# Reshaping a minibinder against a bacterial DNA-binding protein

The starting design is a 75-residue helical minibinder with this sequence: QNEDYFEIKFEGKNEPDAEMLKIFAEVAVAFQKGEKERRRSIREAEKRLREVAKRSSFSDPLEMFEQFVKQLKLF

Its target is a DNA-binding protein from Pseudomonadota, or possibly one domain of it: MLASDTTYQPLPMHLSAQTHYQAELDAGRFCIQRCPQCQNHVFTPRELCPHCGAGGLRWVRASGLGTVYSTSTIARKQDAGGNYNVALIDLDEGVRMMSRVEGLAPEGVAIGLRVQAHVAQKDGRGLVLFQPAAQGGAA

The two are predicted to dock like this:
Amino acid sequence: MLASDTTYQPLPMHLSAQTHYQAELDAGRFCIQRCPQCQNHVFTPRELCPHCGAGGLRWVRASGLGTVYSTSTIARKQDAGGNYNVALIDLDEGVRMMSRVEGLAPEGVAIGLRVQAHVAQKDGRGLVLFQPAAQGGAA
Amino acid sequence: QNEDYFEIKFEGKNEPDAEMLKIFAEVAVAFQKGEKERRRSIREAEKRLREVAKRSSFSDPLEMFEQFVKQLKLF
């Protein structure tokens, strides 16, 4: 009886903030949080607002628009897929996230580049990737 | 010839965040070198990121790192 550990058993379908974020990505939706008290957006997913400490963070659809804050090109052998980008993206909502910018050579990703998120599926899981934004409607 | 090439571009407003991206890039390179080096690089990065977190106005370098590592496993 005491050998059974209720803290060990998986909890039923209540979702942690991280689990909710991933479930939305798996469904093709990119969502972030917003604090109902101070109105700041929140990323990474969490239970308490890092700005004011309030709980009850609300899930909202992210615009997906952002700007490259910092960027890096990672060398990778061609047979493993070739070089790729890793970047920090400042979303227009005022949060920062790490992702990859695709749709141009990774060495061509510049600080200040406007980017648009989309949700990709890889190995059955959703993730956020970025590409240059079609700003102003011009292609 | 350096197979571990990476370049960090930074506008100079928040040095801890640039340091964070550098740490992330080093882990990404280690993921290419095998599972032992991958695990070692993660442990070292977490240690360094705890120090970055003390200086960062961005609240959660370690939580960002967890998200980053999950993405690396998908690539």
């Amino acid at each position: 009886m005491l050998a059974s550990d209720t803290t060990y058993q998986p909890l039923p379908m209540h979702l942690s903030a991280q689990t909710h974020y991933q479930a939305e990505l798996d469904a093709g939706r990119f969502c972030i949080q917003r604090c109902p008290q101070c109105q700041n957006h929140v990323f990474t997913p969490r239970e308490l607002c890092p700005h004011c400490g309030a709980g009850g963070l609300r899930w909202v659809r992210a615009s997906g628009l952002g700007t490259v804050y910092s960027t890096s090109t990672i060398a990778r052998k061609q047979d493993a897929g070739g070089n790729y980008n890793v970047a920090l993206i400042d979303l227009d909502e005022g949060v920062r996230m790490m992702s990859r910018v695709e749709g141009l050579a990774p060495e061509g990703v510049a600080i200040g580049l406007r980017v648009q998120a989309h949700v990709a599926q890889k190995d059955g899981r959703g993730l956020v990737l970025f590409q240059p934004a079609a700003q102003g409607g011009a292609a | 010839q350096n197979e571990d090439y990476f370049e960090i571009k930074f506008e100079g407003k928040n040095e801890p965040d640039a340091e964070m991206l550098k740490i992330f890039a080093e882990v990404a390179v280690a993921f290419q070198k095998g599972e032992k080096e991958r695990r070692r690089s993660i442990r070292e990065a977490e240690k360094r990121l705890r120090e970055v977190a003390k200086r960062s106005s961005f609240s959660d370098p370690l939580e960002m790192f967890e998200q980053f590592v999950k993405q690396l496993k998908l690539f």

Every structure and every effect on binding described here comes from computation, with nothing measured at the bench.

The binder's N-terminal loop runs alongside a target strand, making backbone hydrogen bonds to Thr71, Ser72 and, just beyond the strand, Ala75. Helix 1 rests Leu21 against the target's Ser70, Thr71, Val86 and Leu88. Helix 3 and the loop before it reach the target's Gln18, Thr44, Arg46 and Arg96, while the binder's last two residues, Leu74 and Phe75, lie against target Leu127. This is the first working design, and each mutant is made from and compared with the working design of the moment.

Mutant 1. Glu7Arg leaves predicted binding about unchanged. This loop residue trades backbone hydrogen bonds with target Ser72 for one with Thr73. Both versions use their main chain, which may be why reversing the charge matters so little. Glu7 stays.

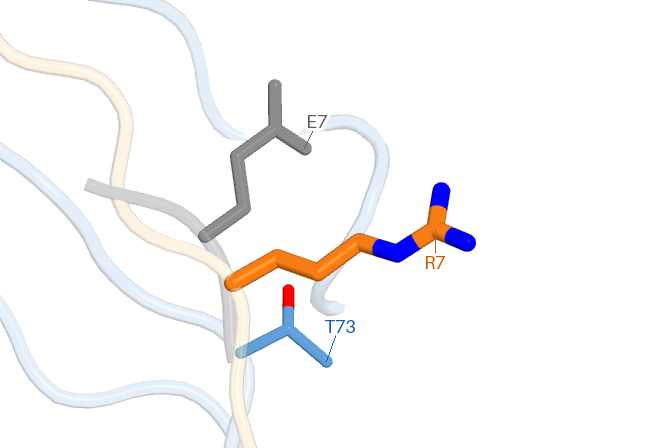
Glu7Arg beside target Thr73, with the old side chain in gray, the new one in orange and the target in blue. Only one of the repeated predictions is pictured each time, with dashes for its possible hydrogen bonds; the text counts only contacts that most of the models share.

Mutant 2. Leu21Phe is predicted to bind better. The ring on helix 1 keeps the leucine's contacts and also reaches the target's Ser72, Ala87 and Met98, suggesting that a broad, nonpolar side chain covers these strands more fully. Elsewhere, binder Phe58 gains contact with target Leu88 and binder Met64 with target Met98, although the N-terminal loop loses some hydrogen bonding. Phe21 joins the working design.

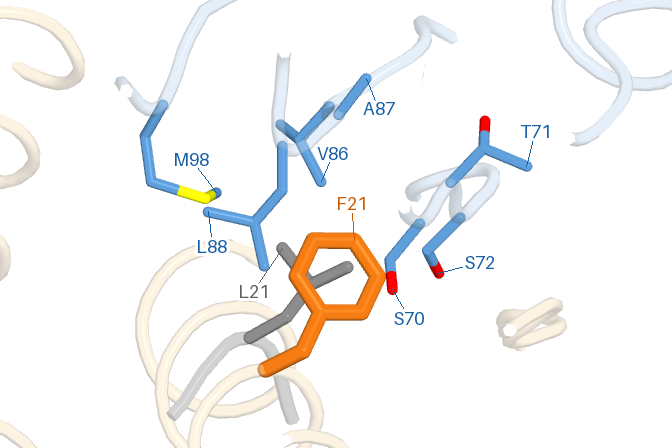
Leu21Phe among target Ser70, Thr71, Ser72, Val86, Ala87, Leu88 and Met98.

Mutant 3. With Glu7Asn + Glu11Pro, the modelled interaction gets stronger. Asn7 gives up a hydrogen bond to target Ser72 and only grazes the surface, while Pro11 sits against target Tyr69 where the glutamate met Ile111. Nearby, the backbones of binder Asp4 and Phe6 gain hydrogen bonds to target Ala75 and Ser72. The loop seems to settle differently, perhaps stiffened by proline, but neither substitution can be credited alone. Both are kept.

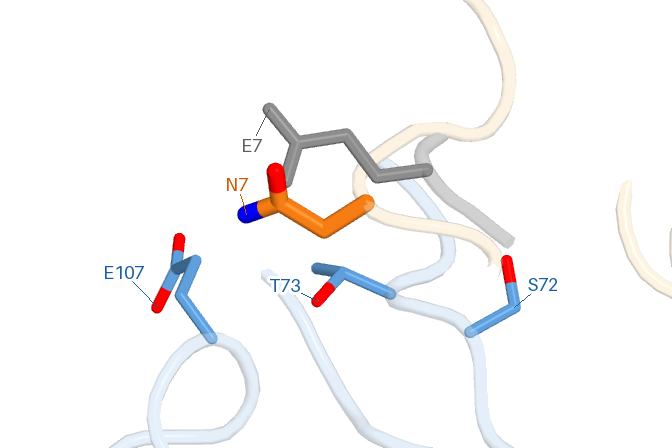
Glu7Asn near target Ser72, Thr73 and Glu107.

Mutant 4. Glu63Ala + Leu74Asn improves predicted binding, and both carry forward. On helix 3, Ala63 still touches target Thr44 but loses the hydrogen bond to it and the salt bridge to Arg46. In the tail, Asn74 keeps target Lys122 and lets go of Arg125 and Leu127. These losses do not explain the gain, though binder Phe10 does pick up contact with target Tyr69 and Ser70.

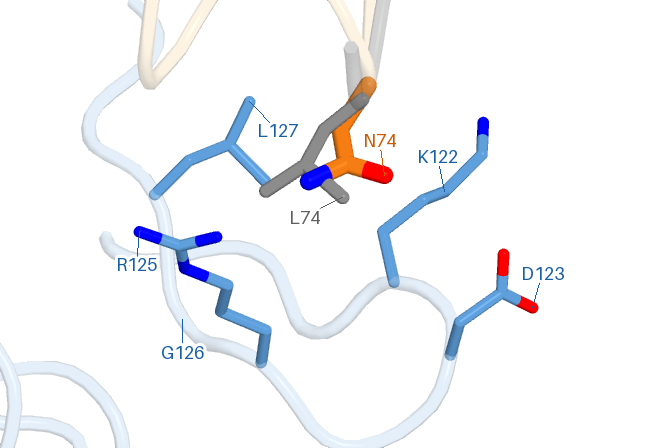
Leu74Asn beside target Lys122, Arg125 and Leu127.

Mutant 5. Asp4Glu + Phe6Tyr makes no real difference to predicted binding. Glu4 holds the same backbone hydrogen bond to target Ala75. Tyr6 retains the ring's contacts and adds hydrogen bonds to target Asn83 and Glu107, yet these bring the pair no net benefit. Neither substitution is adopted here.

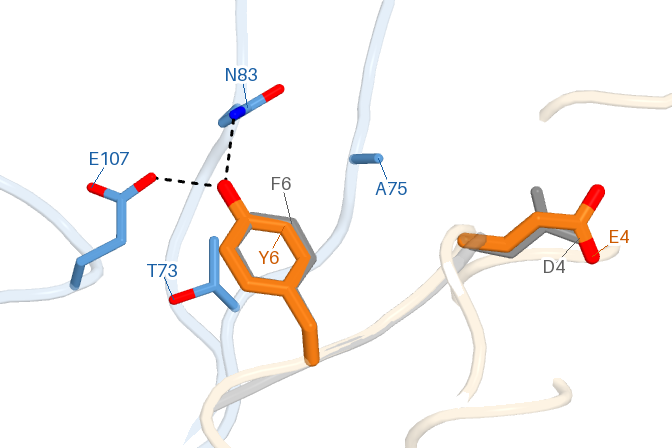
Asp4Glu + Phe6Tyr with target Thr73, Ala75, Asn83 and Glu107.

Mutant 6. For Tyr5His + Asn74Gln, the modelled interaction is about as strong as before, so the working design stands. His5 exchanges packing against target Ile74 for a backbone hydrogen bond to Ala75. Gln74 leaves target Lys122 for Leu127 and the backbone of Arg125. Hydrogen bonds along the N-terminal loop largely pass from one binder residue to its neighbor, which looks like an even trade.

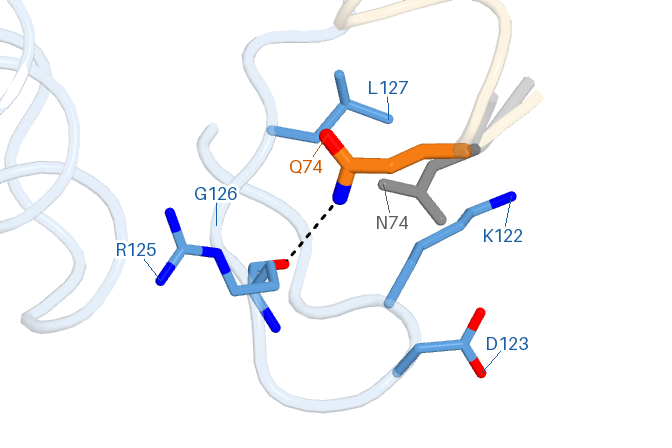
Asn74Gln beside target Lys122, Arg125 and Leu127.

Mutant 7. Phe21Leu + Lys70Glu is a poorer predicted binder and is dropped. Leu21 only brushes the strands that the ring covered, and Glu70 on helix 3 loses the lysine's contact with target Gln18. The smaller side chain at 21 is a likely cause, given mutant 2, but the charge reversal may contribute.

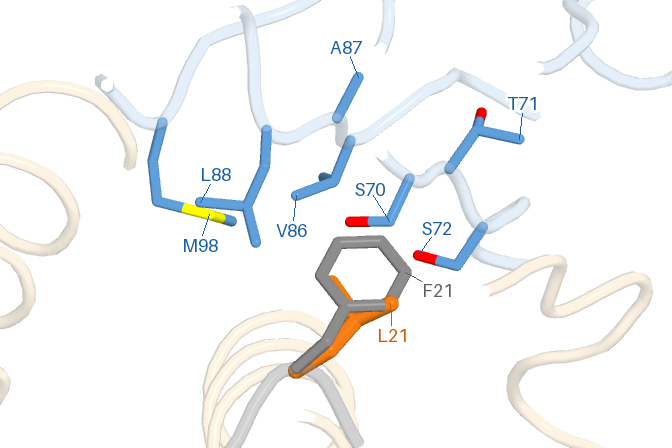
Phe21Leu facing target Ser70, Thr71, Ser72, Val86, Leu88 and Met98.

Mutant 8. Asp60Thr + Ala63Gln + Gln67Glu reduces predicted binding. Thr60 replaces a salt bridge to target Arg46 with hydrogen bonds to Thr44 and Arg46, and Gln63 bonds to target Thr44 and the Pro45 backbone. Glu67, however, loses the hydrogen bond to target Gln18 and the packing against Phe43 and Thr44. The new bonds apparently cannot make up for the lost charge pair and the looser helix 3 contact. None of the three is kept.

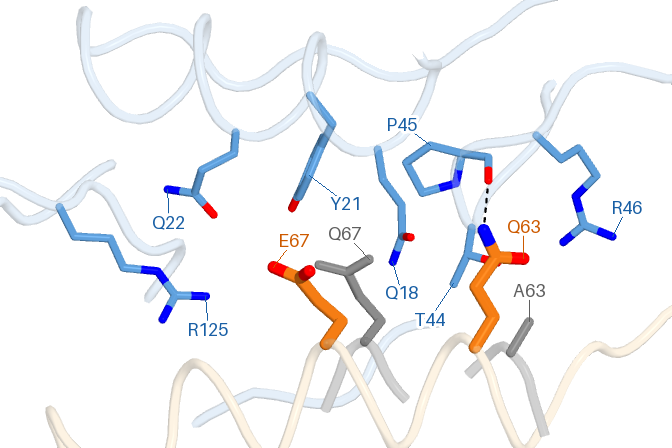
Ala63Gln + Gln67Glu near target Gln18, Tyr21, Thr44, Pro45 and Arg46.

Mutant 9. Phe6Lys + Phe10His is predicted to bind worse and is set aside. Lys6 preserves the backbone hydrogen bonds but not the ring's packing against target Thr73, Ala75 and Glu107, and it forms no salt bridge with that glutamate. His10 keeps its contacts and adds a hydrogen bond to target Ser70. The missing ring at 6 is the more obvious suspect, though it is not tested alone.

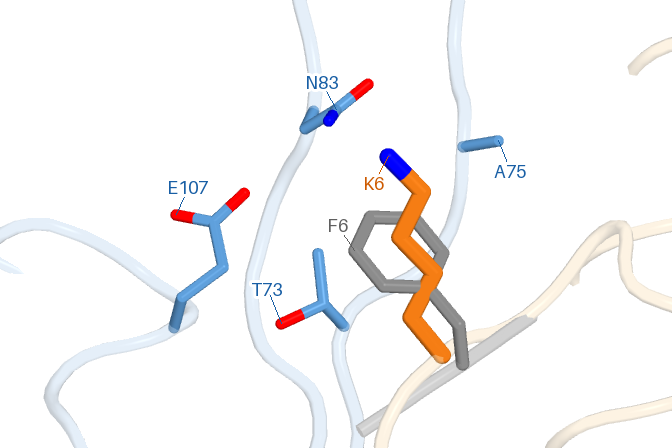
Phe6Lys with target Thr73, Ala75, Asn83 and Glu107.

Mutant 10. With Phe58Arg + Met64Trp + Asn74Asp, the modelled interaction gets much weaker. Binder Phe58 lay against target Leu88 and Arg96, whereas Arg58 finds no lasting contact, plausibly because a positive charge suits neither neighbor. Bulky Trp64 reaches target Thr44 and Leu88 but leaves Met98. A new salt bridge from Asp74 to target Arg125 does not rescue the combination, which is discarded.

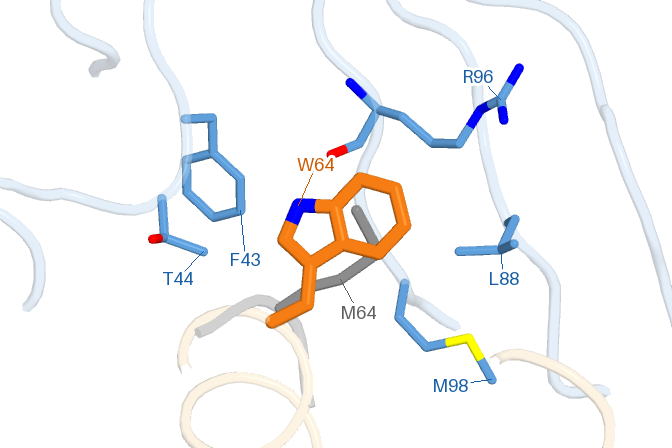
Met64Trp among target Phe43, Thr44, Leu88, Arg96 and Met98.

Mutant 11. Asp4Met + Met20Tyr + Gln71Trp gives a poorer predicted binder. Met4 keeps the backbone bond to target Ala75, Tyr20 has no stable partner, and Trp71 spreads across target Ser99, Arg100, Leu127 and Leu129. Meanwhile, binder Phe6 loses contacts with target Ser72 and Ala75, and binder Ala63 parts from target Thr44. The added bulk may disturb the fit elsewhere, and the working design stays as it is.

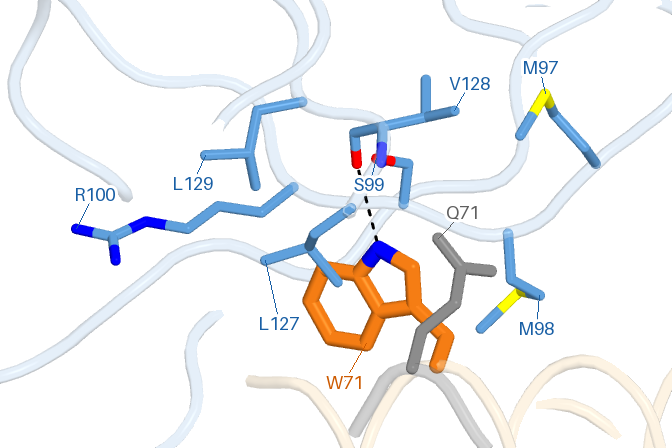
Gln71Trp against target Met98, Ser99, Arg100, Leu127 and Leu129.

Mutant 12. After Phe6Leu + Phe21Met, predicted binding is reduced. Leu6 keeps its backbone hydrogen bonds but loses the packing on target Thr73, Ala75 and Glu107. Met21 reaches most of the ring's partners, missing target Ala87. Flat, rigid rings may suit these surfaces better than aliphatic chains, though the two effects cannot be separated. Both phenylalanines remain.

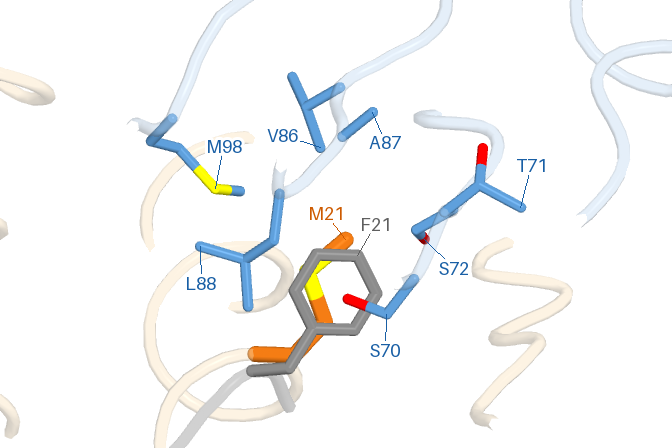
Phe21Met among target Ser70, Ser72, Val86, Ala87, Leu88 and Met98.

Mutant 13. Phe21Tyr + Gln71His weakens the modelled interaction and is not kept. Tyr21 hydrogen-bonds to target Ser72 and the Val86 backbone, but no longer packs against Val86. His71 swaps a hydrogen bond to the target's Met98 backbone for contact with Ser99 and Leu127, and binder Phe75 loses some of its hold. One possibility is that burying a hydroxyl costs more than its new bonds return.

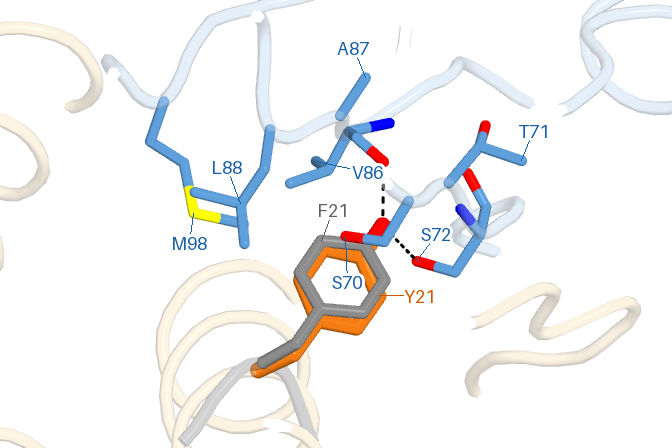
Phe21Tyr with target Ser70, Ser72, Val86, Leu88 and Met98.

Mutant 14. Asn7Tyr + Phe21Leu is predicted to bind far worse, and neither is retained. Of the ring's partners, Leu21 keeps only target Leu88. Tyr7 trades a hydrogen bond to the target's Glu107 backbone for one to Thr73, and neighboring loop contacts rearrange. Disturbing the loop and helix 1 together, along the same target strand, may account for the size of the drop.

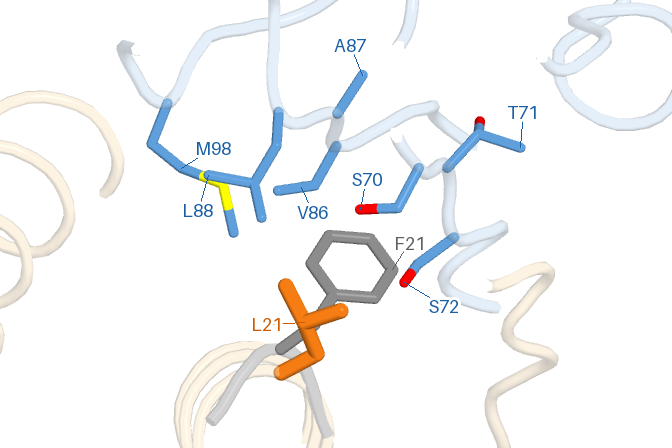
Phe21Leu beside target Ser70, Thr71, Ser72, Val86, Leu88 and Met98.

Mutant 15. Asp4Gln + Gln32Phe lowers predicted binding. Position 4 again keeps its backbone bond. On helix 1, Phe32 stays against target Arg76 and gains Tyr84, but it has no amide to hydrogen-bond to the Ala75 backbone. Binder Phe10 also comes away from target Tyr69 and Ser70. Either loss could matter, and the mutant is dropped.

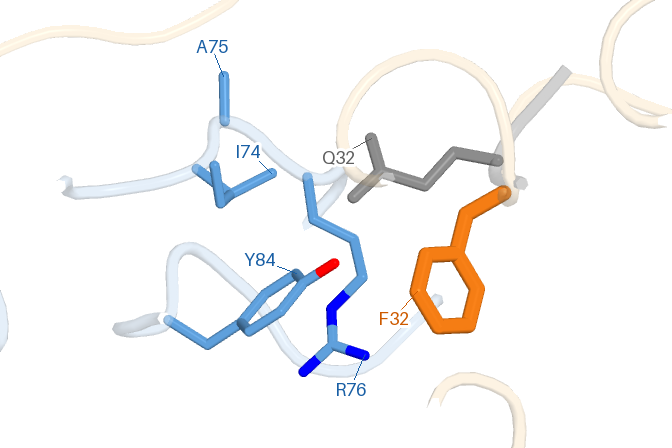
Gln32Phe near target Ile74, Ala75, Arg76 and Tyr84.

Mutant 16. With Tyr5Ile + Gln71Phe, predicted binding is essentially unchanged. Ile5 touches target Ile74 as the tyrosine did. Phe71 gives up the bond to the target's Met98 backbone and lies against Ser99, Arg100, Leu127 and Leu129. Gains and losses appear to balance, and the working design is not replaced.

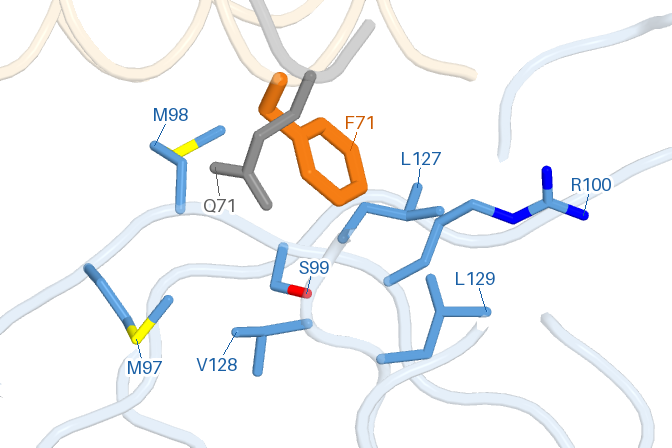
Gln71Phe against target Met98, Ser99, Arg100, Leu127 and Leu129.

Mutant 17. Ala63His + Phe75Gln is a poorer predicted binder and goes no further. His63 gains a hydrogen bond to target Thr44 and contact with Arg46. Binder Phe75 nestled among target Tyr84, Val86, Ser99, Arg100, Leu127 and Leu129, whereas Gln75 merely skims the area. Losing a ring from this largely hydrophobic patch is the likelier cause.

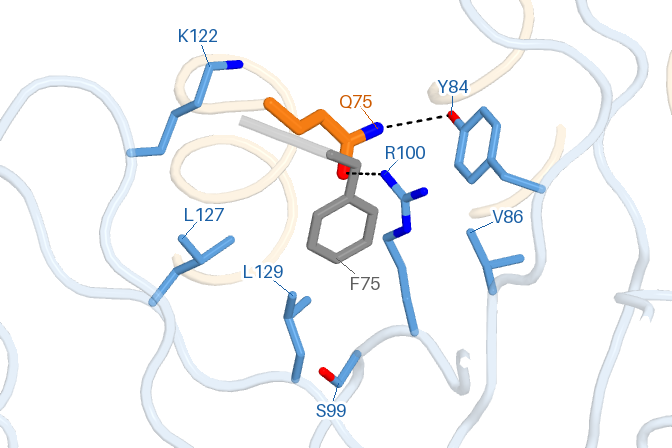
Phe75Gln among target Tyr84, Val86, Arg100, Leu127 and Leu129.

Mutant 18. Phe6Tyr + Ala18Tyr + Gln32Asn is predicted to bind better, and all three enter the working design. Tyr6 adds hydrogen bonds to target Asn83 and Glu107, and binder Lys9 gains one to that glutamate's backbone. The shorter Asn32 preserves the contacts with target Ala75 and Arg76, while Tyr18 on helix 1 has no consistent contact with the target. Since Tyr6 made the same bonds in mutant 5 without a net gain, the contacts do not settle which substitution helps.

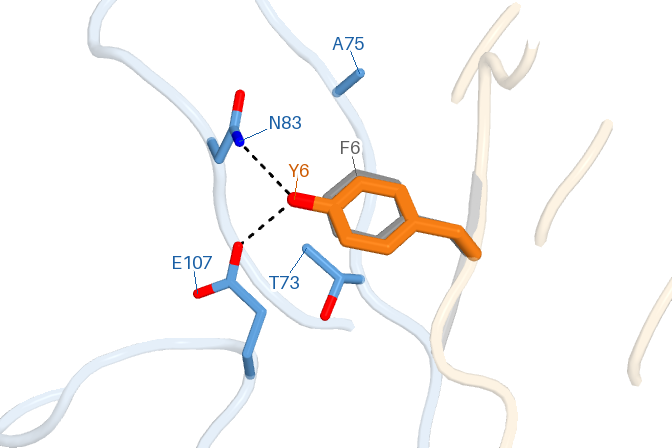
Phe6Tyr with target Thr73, Ala75, Asn83 and Glu107.

Mutant 18 is the best design overall, a far better predicted binder than the start, with a confidently modelled interface. It carries Phe6Tyr + Glu7Asn + Glu11Pro + Ala18Tyr + Leu21Phe + Gln32Asn + Glu63Ala + Leu74Asn.

Its sequence is: QNEDYYNIKFPGKNEPDYEMFKIFAEVAVAFNKGEKERRRSIREAEKRLREVAKRSSFSDPLAMFEQFVKQLKNF

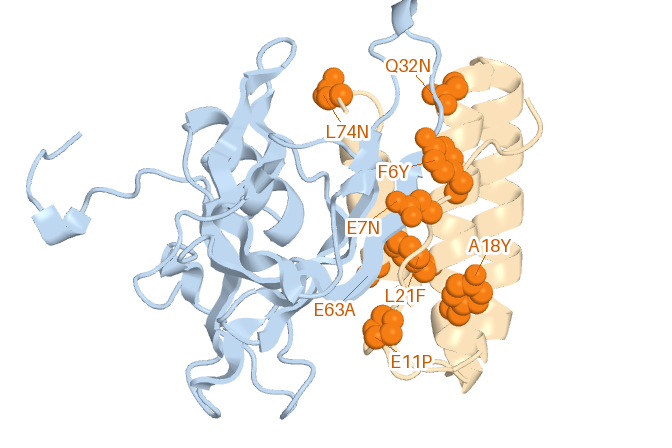
The final complex, with the target in pale blue, the binder in pale orange and side chains that differ from the start as orange spheres.

For this target, the predictions favor a binder that pairs its backbone with the stretch from target Thr71 to Ala75 and lays aromatic rings on the surrounding surface. The clearest preference is phenylalanine at binder position 21, the only gain traced to a single substitution. Mutants that put leucine, methionine or tyrosine in its place are all predicted to bind worse. Combined substitutions also point, less directly, to phenylalanine or tyrosine at binder position 6, phenylalanine at 58 and 75, and methionine at 64.

Around these, the predictions favor keeping a few polar contacts: binder Asp60 with target Arg46, binder Gln67 with target Gln18, and an amide at binder position 32 with the target's Ala75 backbone. Binder Asn7 with Pro11, and Ala63 with Asn74, are favored as pairs. The changes to avoid are replacing the main rings with charged, polar or smaller side chains, and adding bulk or hydrogen bonds at the expense of existing packing.